User: A histidine on one of my target's helices lies within hydrogen-bonding reach of an antibody's light chain. The target is a PRD domain protein (TIGR03582 family) from Dielma fastidiosa. What surrounds that histidine?

Target sequence: MKLKYLDTILNNSDVSAEVSEEIVRCMKQVDEKLKQLKIEFSDENAEMVFTNHLVALTKRILSKEFIPDLDDSLMEGVSLQAMQLSEELVKDLFESHGCEVNKSELFLVATHIQLYLENRKDGKNNE

Starting antibody Fv: VH: EVQLVESGGGVVQPGRSLRLSCAASEFTFSKYGMHWVRQAPGKGLEWVALISYDGKRKYYADSVKGRFTISRDNSKNTLYLQMNSLRAEDTAVYYCARGSQVFAPALGGLDVWGQGTTVTVSS VL: EIVMTQSPAFMSATPGDKVNISCKASQDVLQYLNWYQQKPGEAAIFIIQEAQLRAPGISPRFSGSGYGTDFTLTINNIESEDAAYYFCLQGFFYPLTFGGGTKVEIK

Predicted starting complex, target first:
């Protein structure tokens, strides 16, 4: 995760300076987890979109206003590995703010992790 | 230079069928969800259908359910729209569009659009 | 089905103006609100992804903001080539739904 994306995303957000500073702190912690898990994106647009999602998630955690339960139709196509990595990545973000881990939020993070997992596959066709 | 090129439009009578094709090039087609969007003359955009990257999940606007079928052939990099029981209100330019996320086809918008193919349904 | 309401339906602007276009969703769509520019007879062009991110190659004069149900597209220092229809699209719920559009004219 690149700090340059974070500046752009926060400049476009309608958040106070105090909320912005807390989001920066949270994103640094998530970035350390990304490094530990060796999760890297080769596509800059995919990395920027993921960073934007993590900022949106952090805002929901800070406001304690989580997404509604997702339709089962959105759950397909995401592997167990992507779900496990999603939890490892953001569990502490929830818990350090007094929130229980929300499964629908984990799934949304996992869709980006699945993109990473698919892009690691060298020369393989999906079908 | 990702490209989407639609074909198969034309003039048909109400009640007839038409099949649209969309040829994709310069990207890994099988990793993207694909959409059809239409625009009636002088009107706004209407989302028509979506098919997941692997072809297993299909979603339709209520206006076309039961009449239209979206499909894809990943070996030919081609998206299809089978339009049965055509009505005058189906008259539109039909656009093929790529989902912007590699994996979650409904989330994140439509990042590449074709130039469209025109379907006219009239007696 | 999620109704997307754009306002205004029509506006006229002078080069150099800052213009805002509003899009309101009938239900919470989180950040999954996208903006498109369409000139007559052309395919739509992707401008803003996920409420606030400029699509690749889009001028920094365009910016997006909002979350949940209320979203804004802002065009700073508007230019004559920005005359177009602008549409929002929510991508969180099926069916995907577009706003009714905003026609922007430049004088």
């Amino acid at each position: 995760m690149k700090l340059k994306y974070l500046d752009t995303i926060l400049n476009n957000s309608d958040v106070s300076a105090e909320v912005s500073e807390e989001i920066v702190r949270c994103m640094k912690q998530v970035d350390e987890k990304l490094k530990q898990l060796k999760i890297e994106f080769s596509d800059e647009n995919a990395e920027m979109v993921f960073t934007n999602h993590l900022v949106a998630l952090t805002k929901r955690i800070l406001s304690k206003e989580f997404i509604p339960d997702l339709d089962d139709s959105l759950m397909e196509g995401v592997s167990l590995q992507a779900m496990q990595l999603s939890e490892e990545l953001v569990k502490d973000l929830f818990e350090s703010h007094g929130c229980e881990v929300n499964k629908s939020e984990l799934f949304l993070v996992a869709t980006h992790i699945q993109l990473y997992l698919e892009n690691r596959k060298d020369g393989k066709n999906n079908e | 230079e990702v490209q989407l090129v639609e074909s198969g439009g034309g003039v048909v009578q109400p009640g007839r069928s038409l099949r649209l094709s969309c040829a994709a090039s310069e990207f890994t087609f099988s990793k993207y969800g694909m959409h059809w969007v239409r625009q009636a003359p002088g009107k706004g955009l209407e989302w028509v259908a979506l098919i997941s990257y692997d072809g297993k999940r299909k979603y339709y606007a209520d206006s076309v359910k039961g009449r239209f079928t979206i499909s894809r052939d990943n070996s030919k990099n081609t998206l299809y729209l089978q339009m049965n029981s055509l009505r005058a209100e189906d008259t539109a330019v039909y656009y093929c569009a790529r989902g912007s996320q590699v994996f979650a086809p409904a989330l994140g918008g439509l990042d590449v659009w074709g130039q469209g193919t025109t379907v006219t349904v009239s007696s | 089905e999620i109704v997307m309401t754009q306002s205004p339906a029509f506006m006229s602007a002078t080069p150099g103006d800052k213009v805002n276009i509003s899009c309101k969703a009938s239900q919470d769509v989180l950040q999954y609100l996208n903006w498109y520019q369409q000139k007559p007879g052309e395919a739509a062009i992707f401008i803003i992804q996920e409420a606030q991110l400029r699509a690749p190659g889009i001028s920094p004069r365009f910016s997006g903001s909002g979350y949940g149900t209320d979203f804004t597209l802002t065009i700073n220092n508007i230019e004559s080539e920005d005359a177009a229809y602008y549409f929002c699209l929510q991508g969180f719920f099926y069916p995907l739904t577009f706003g009714g559009g905003t026609k922007v004219e430049i004088k």

Model: That is His53, which hydrogen-bonds to L:Gln31 and L:Tyr32. Nearby, CDR-L2 covers Met48, Val49 and Asn52, while CDR-H3 lies against Thr111, Leu115 and Glu118. H: and L: mark the heavy and light chains, each numbered sequentially, and target residues have no prefix. Every structure here, and every gain, loss or tie, is computed rather than measured.

User: What happens with valine in place of H:Ser30, isoleucine in place of H:Val102 and leucine in place of L:Gln49?

Model: Predicted affinity decreases. Framework residue L:Gln49 hydrogen-bonds to Asn45, which leucine cannot do; it only grazes Val49. H:Ile102 keeps the Leu115 contact and adds Glu118, while H:30 stays off the target. The lost bond may matter, but the substitutions are not separated.

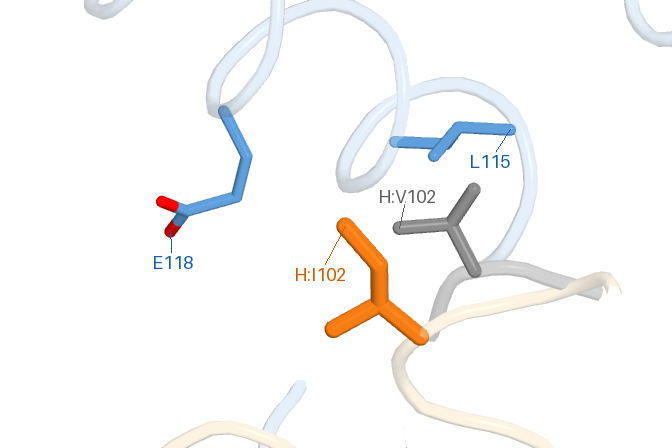
Isoleucine in place of H:Val102 beside Leu115 and Glu118, with the old side chain gray, the new one orange and target residues blue. In every panel, a dashed line is a polar contact in that particular model; the text goes by what most predictions agree on, which may be fewer bonds.

User: And tryptophan in place of H:Pro105?

Model: Predicted affinity holds about level, so the starting design remains the current lead. This CDR-H3 proline has no stable contact, whereas tryptophan rests against Leu74, Gly77 and Phe107 and hydrogen-bonds to the Leu74 backbone. H:Arg57 loses its packing against Glu76, possibly offsetting that.

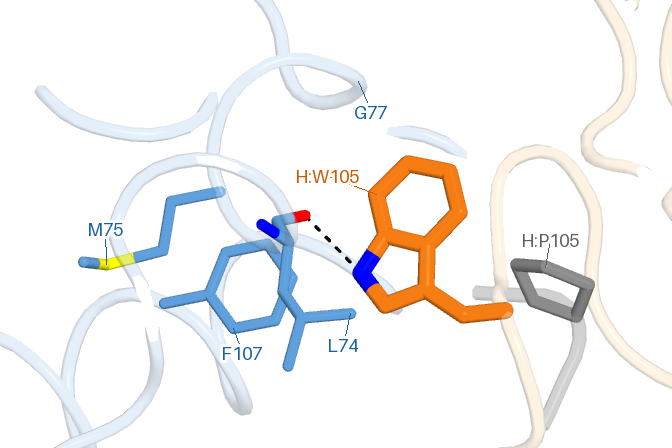
Tryptophan in place of H:Pro105 near Leu74, Gly77 and Phe107, with the old binder overlaid on the new pose.

User: What about glutamine in place of H:Arg57, in CDR-H2?

Model: Predicted binding is essentially unchanged, and arginine stays. It lies against Ser73 and forms a salt bridge with Glu76; neutral glutamine hydrogen-bonds to the Ser73 backbone instead. One polar contact apparently substitutes for the other.

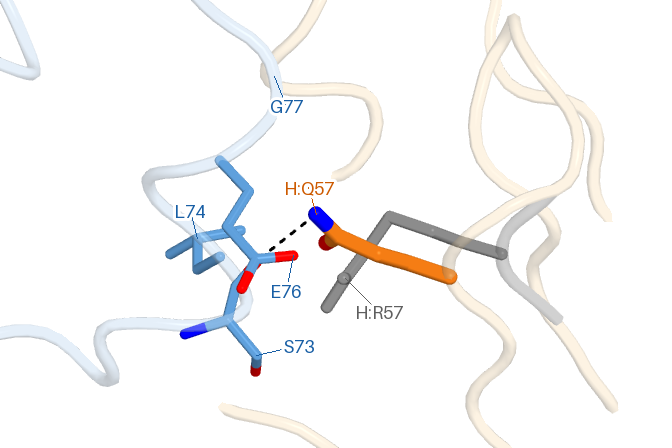
Glutamine in place of H:Arg57, with Ser73, Leu74, Glu76 and Gly77.

User: Suppose I put arginine in place of H:Gln101, methionine in place of H:Leu110 and valine in place of L:Ala51?

Model: These are predicted to boost binding, and all three carry forward in the current lead. In CDR-H3, glutamine only brushes Val49 and His112, while the longer arginine hydrogen-bonds to Thr111 and His112. The other two positions have no lasting contact before or after.

Elsewhere, H:Phe103 gains Leu115, H:Leu107 gains Leu74 and L:Tyr32 gains Leu108, though hydrogen bonds from L:Gln49 to Asn45 and L:Glu50 to Asn52 disappear. Arginine is a plausible contributor, but this trial does not isolate it.

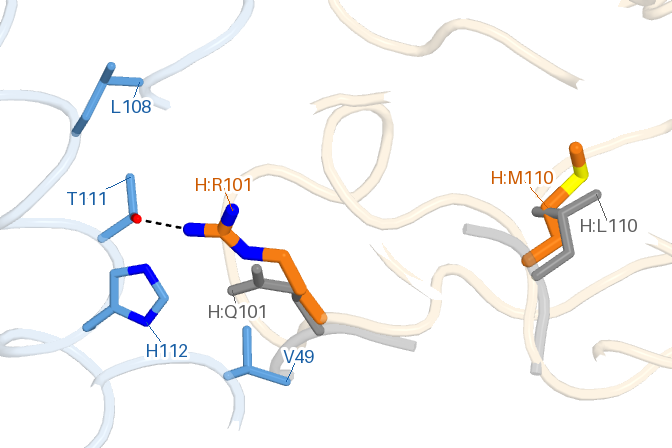
Arginine in place of H:Gln101 and methionine in place of H:Leu110, with Val49, Leu108, Thr111 and His112.

User: How does glycine in place of H:Ala104 fare?

Model: It is predicted to diminish binding. Alanine's methyl group sits against Thr111, and glycine has nothing to put there. The H:Leu107 contact with Leu74 and the L:Tyr32 contact with Leu108 also go, despite new contacts with Asp122 and Ser13. A more flexible CDR-H3 may be partly responsible.

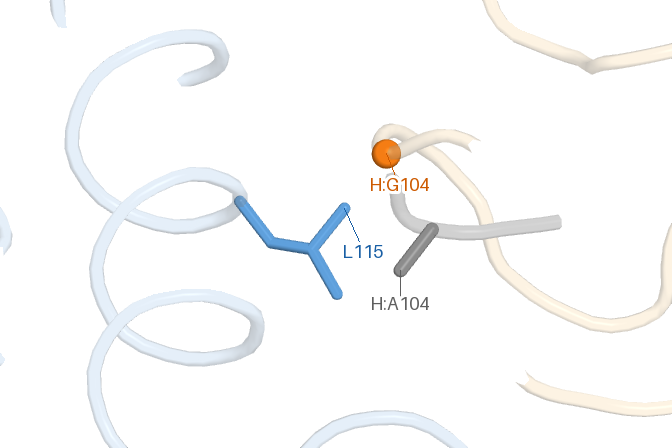
Glycine in place of H:Ala104 near Leu115, with the old binder superimposed on the new pose.

User: What of glutamine in place of H:Thr28, lysine in place of H:Ser52 and tryptophan in place of H:Leu107?

Model: Predicted affinity decreases. H:28 and H:52 lose their faint contacts with Lys124 and Glu76. Leucine nestles against Leu74, but tryptophan merely skims Thr111. The antibody shifts, parting H:Tyr59 from Ser73 and H:Arg101 from Thr111. The large ring may fit poorly, though any of the three could contribute.

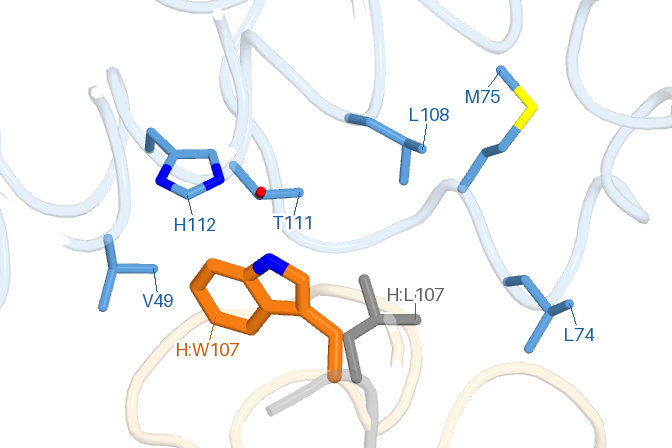
Tryptophan in place of H:Leu107, with target residues including Leu74, Leu108 and Thr111.

User: And phenylalanine in place of H:Tyr53, methionine in place of H:Phe103 and isoleucine in place of H:Leu107?

Model: Together they are predicted to diminish binding. The H:Phe103 ring spans Gly77, Gln114, Leu115 and Glu118, while methionine hardly reaches Gly77. Isoleucine loses Leu74, and H:53 remains away from the target. Although H:Arg101 and H:Val102 find new partners, the result suggests that shape matters in CDR-H3 as well as hydrophobicity.

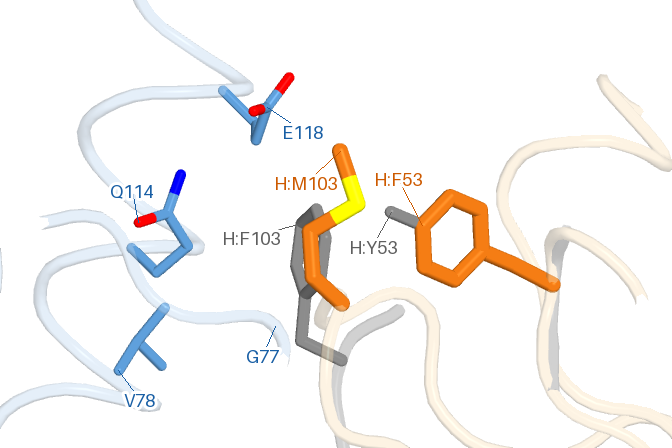
Methionine in place of H:Phe103 and phenylalanine in place of H:Tyr53, with Gly77, Val78, Gln114 and Glu118 and the old binder overlaid on the new pose.

User: What follows from arginine in place of H:Ala104, methionine in place of L:Leu53 and proline in place of L:Tyr94?

Model: Predicted affinity decreases sharply. Arginine gives up Thr111 and only brushes Gly77 and Leu115. In CDR-L2, leucine fits against Met48, Val49 and Asn52, none of which methionine holds. In CDR-L3, proline loses tyrosine's contact with Ser73. The pose moves, probably because several supports go at once.

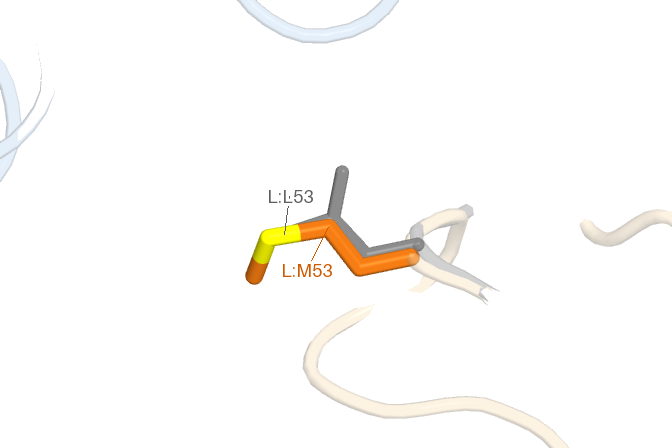
Methionine in place of L:Leu53, with the old binder overlaid on the new pose and no target residue near enough to draw.

User: How about threonine in place of H:Tyr53, tyrosine in place of L:Gln31 and tryptophan in place of L:Gln52?

Model: The set is predicted to diminish binding greatly. L:Tyr31 retains the hydrogen bond to His53 but loses glutamine's bond to Arg60. L:Trp52 lies against Thr8, Ile9, Met48 and Asn52, yet loses the Asn52 hydrogen bond. H:53 again makes no stable contact, and the antibody shifts. Extra aromatic surface seems a poor trade for these polar bonds.

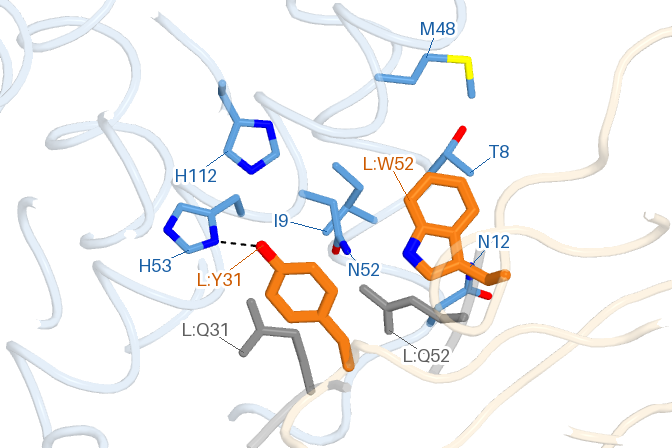
Tryptophan in place of L:Gln52 and tyrosine in place of L:Gln31, with target residues including Ile9, Met48, Asn52 and His53.

User: What does tryptophan in place of L:Tyr32 do alone?

Model: Predicted affinity decreases. This CDR-L1 tyrosine hydrogen-bonds to His53 and leans on Leu108. Tryptophan touches both without the bond, and H:Leu107 loses Leu74. Tyrosine's hydroxyl and smaller ring likely suit this spot better.

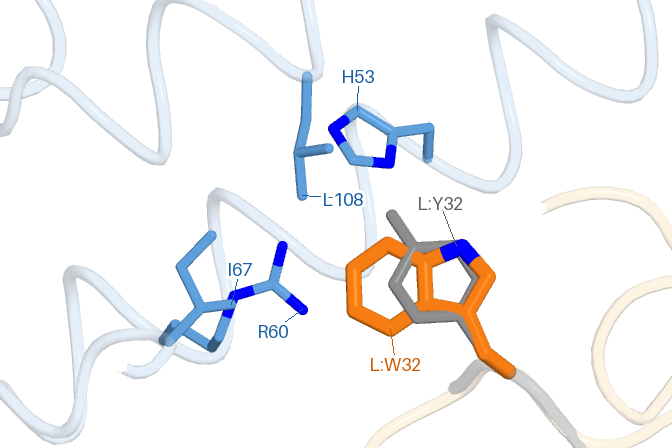
Tryptophan in place of L:Tyr32, with His53, Arg60, Ile67 and Leu108.

User: And leucine in place of H:Tyr59, leucine in place of L:Glu50 and tyrosine in place of L:Leu53?

Model: A large decrease in affinity is predicted, with no reliable placement of the antibody. In the current lead, H:Tyr59 hydrogen-bonds to the Ser73 backbone, L:Glu50 makes a backbone hydrogen bond with Asn52, and L:Leu53 covers Met48, Val49 and Asn52. The new contacts cannot be trusted, so the cause remains open.

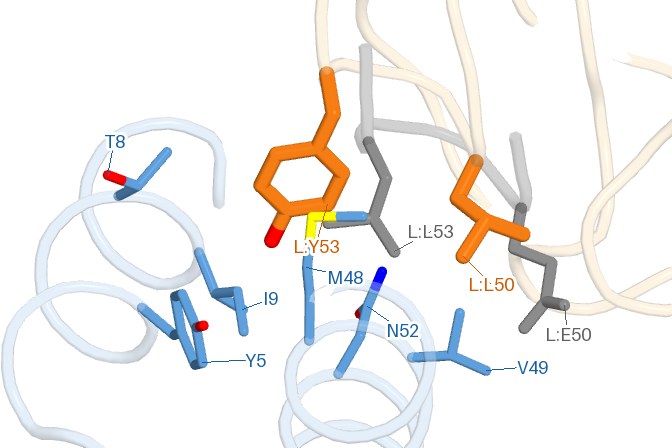
Tyrosine in place of L:Leu53 and leucine in place of L:Glu50, with target residues including Met48, Val49 and Asn52.

User: What about isoleucine in place of H:Arg101?

Model: That substitution is predicted to diminish binding. Isoleucine touches Leu115 but cannot reproduce arginine's hydrogen bonds to Thr111 and His112, and H:Leu107 slips off Leu74. A long polar side chain appears preferable here.

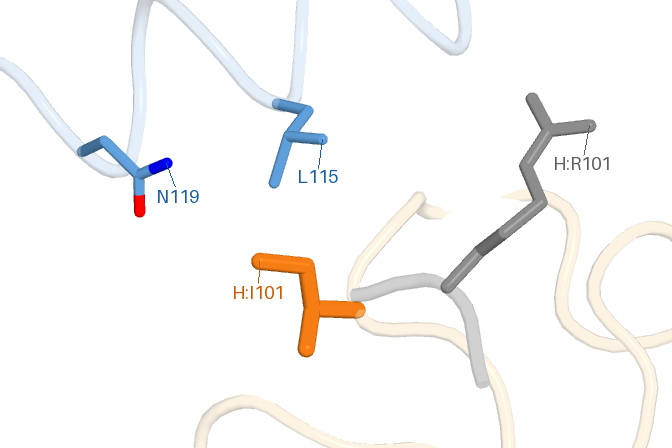
Isoleucine in place of H:Arg101 near Leu115 and Asn119, with the old binder superimposed on the new pose.

User: And isoleucine in place of H:Ala104?

Model: Predicted affinity decreases. Isoleucine leaves Thr111 and only grazes Leu74 and Leu108, while the pose shifts and H:Tyr59 loses Ser73. Considering glycine and the arginine-containing variant too, this position seems to need a side chain, but a small one.

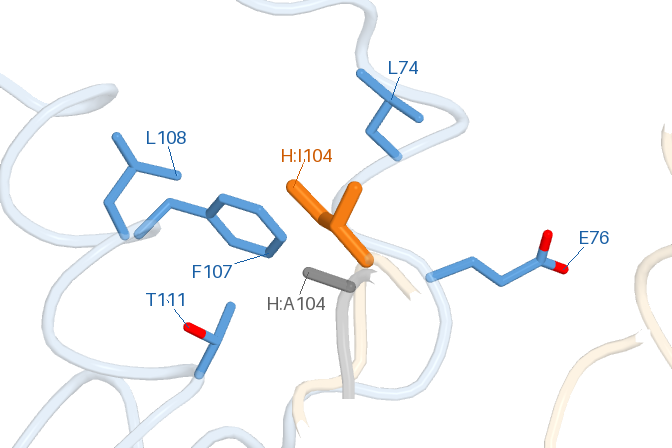
Isoleucine in place of H:Ala104, with target residues including Leu74, Leu108 and Thr111.

User: How does tyrosine in place of L:Leu30 compare?

Model: Predicted affinity increases, making this the current lead. From CDR-L1, leucine reaches Ile67 in a target loop, while tyrosine covers Pro68 as well. Aromatic rings stack well on proline, which may outweigh losing the H:Tyr59 bond to the Ser73 backbone and the L:Tyr32 contact with Leu108.

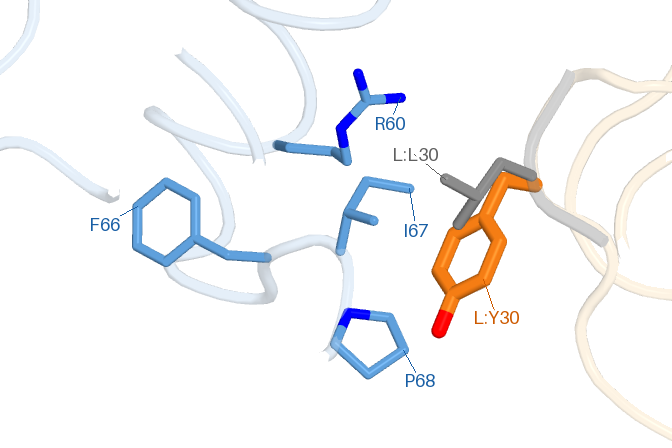
Tyrosine in place of L:Leu30, with Arg60, Phe66, Ile67 and Pro68.

User: On this background, what about tryptophan in place of H:Pro105?

Model: Here it is predicted to boost binding and joins the current lead. Tryptophan settles against hydrophobic Leu74, where proline has no lasting contact. L:Phe93 also gains Pro68, while H:Arg57 and H:Tyr59 let go of Ser73. The same substitution was neutral earlier, so its value evidently depends on the surrounding design, though the contacts do not fully explain why.

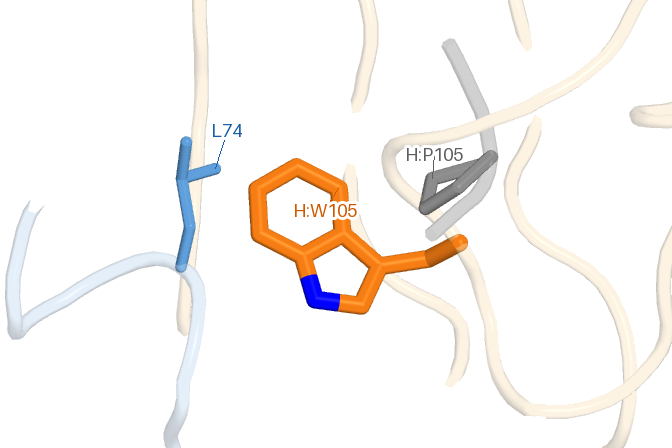
Tryptophan in place of H:Pro105 beside Leu74.

User: What happens with asparagine in place of H:Arg101, leucine in place of L:Tyr30 and aspartate in place of L:Glu50?

Model: Predicted affinity decreases steeply. Leucine keeps Ile67 but loses Pro68, as does L:Phe93. With aspartate, the backbone hydrogen bond with Asn52 gives way to glancing contacts with Val49 and Asn52. H:Arg101 has no stable contact by now, nor does asparagine, so contacts cannot explain any effect there. Losing tyrosine probably contributes, given its earlier result alone.

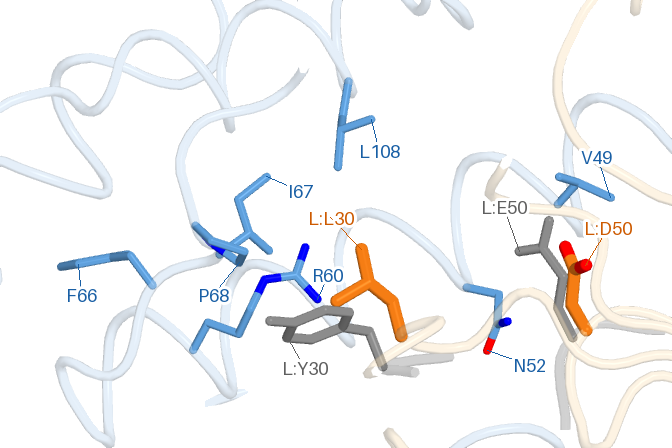
Leucine in place of L:Tyr30 and aspartate in place of L:Glu50, with target residues including Asn52, Ile67 and Pro68.

User: And glutamine in place of H:Arg57 in the current lead?

Model: Predicted affinity stays about the same, so arginine is kept. The Glu76 salt bridge disappears, glutamine just brushes Ser73, and H:Tyr59 picks up Leu74. On both backgrounds, that salt bridge looks dispensable.

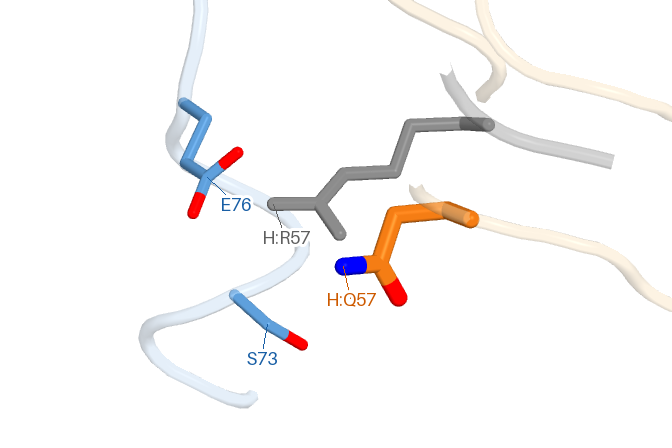
Glutamine in place of H:Arg57, with Ser73 and Glu76.

User: Which design is best overall, and what does this target want?

Model: The best carries H:Arg101, H:Trp105, H:Met110, L:Tyr30 and L:Val51. Its predicted affinity is far above that of the start, and its interface is modelled with confidence.

Final sequence: VH: EVQLVESGGGVVQPGRSLRLSCAASEFTFSKYGMHWVRQAPGKGLEWVALISYDGKRKYYADSVKGRFTISRDNSKNTLYLQMNSLRAEDTAVYYCARGSRVFAWALGGMDVWGQGTTVTVSS VL: EIVMTQSPAFMSATPGDKVNISCKASQDVYQYLNWYQQKPGEAAIFIIQEVQLRAPGISPRFSGSGYGTDFTLTINNIESEDAAYYFCLQGFFYPLTFGGGTKVEIK

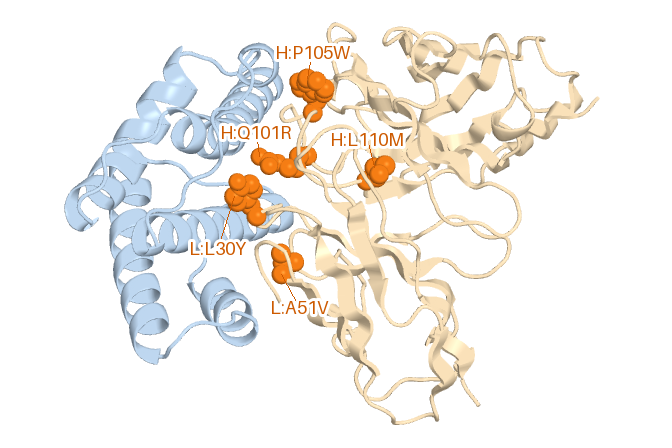
The whole final complex, with the target pale blue, the binder pale orange and side chains that differ from the start as orange spheres.

The predictions favor a polar center flanked by hydrophobic contacts. At the center, L:Gln31 hydrogen-bonds to His53 and Arg60, L:Tyr67 to Arg60, and L:Gln52 and the L:Glu50 backbone to Asn52. Around it, they favor tyrosine at L:30 over Ile67 and Pro68, alongside L:Phe92 and L:Phe93, and, in this setting, tryptophan at H:105 against Leu74. Leucine at L:53, for Met48 and Val49, and phenylalanine at H:103, by Glu118, also look worth keeping, though both were only changed in combination.

They also prefer alanine at H:104, tyrosine over tryptophan at L:32, and arginine over isoleucine at H:101, although that arginine has no stable contact in the final model. H:57 tolerates arginine or glutamine. They disfavor removing or enlarging the H:104 side chain and, less certainly, replacing H:Leu107 or trading the central hydrogen bonds for aromatic bulk.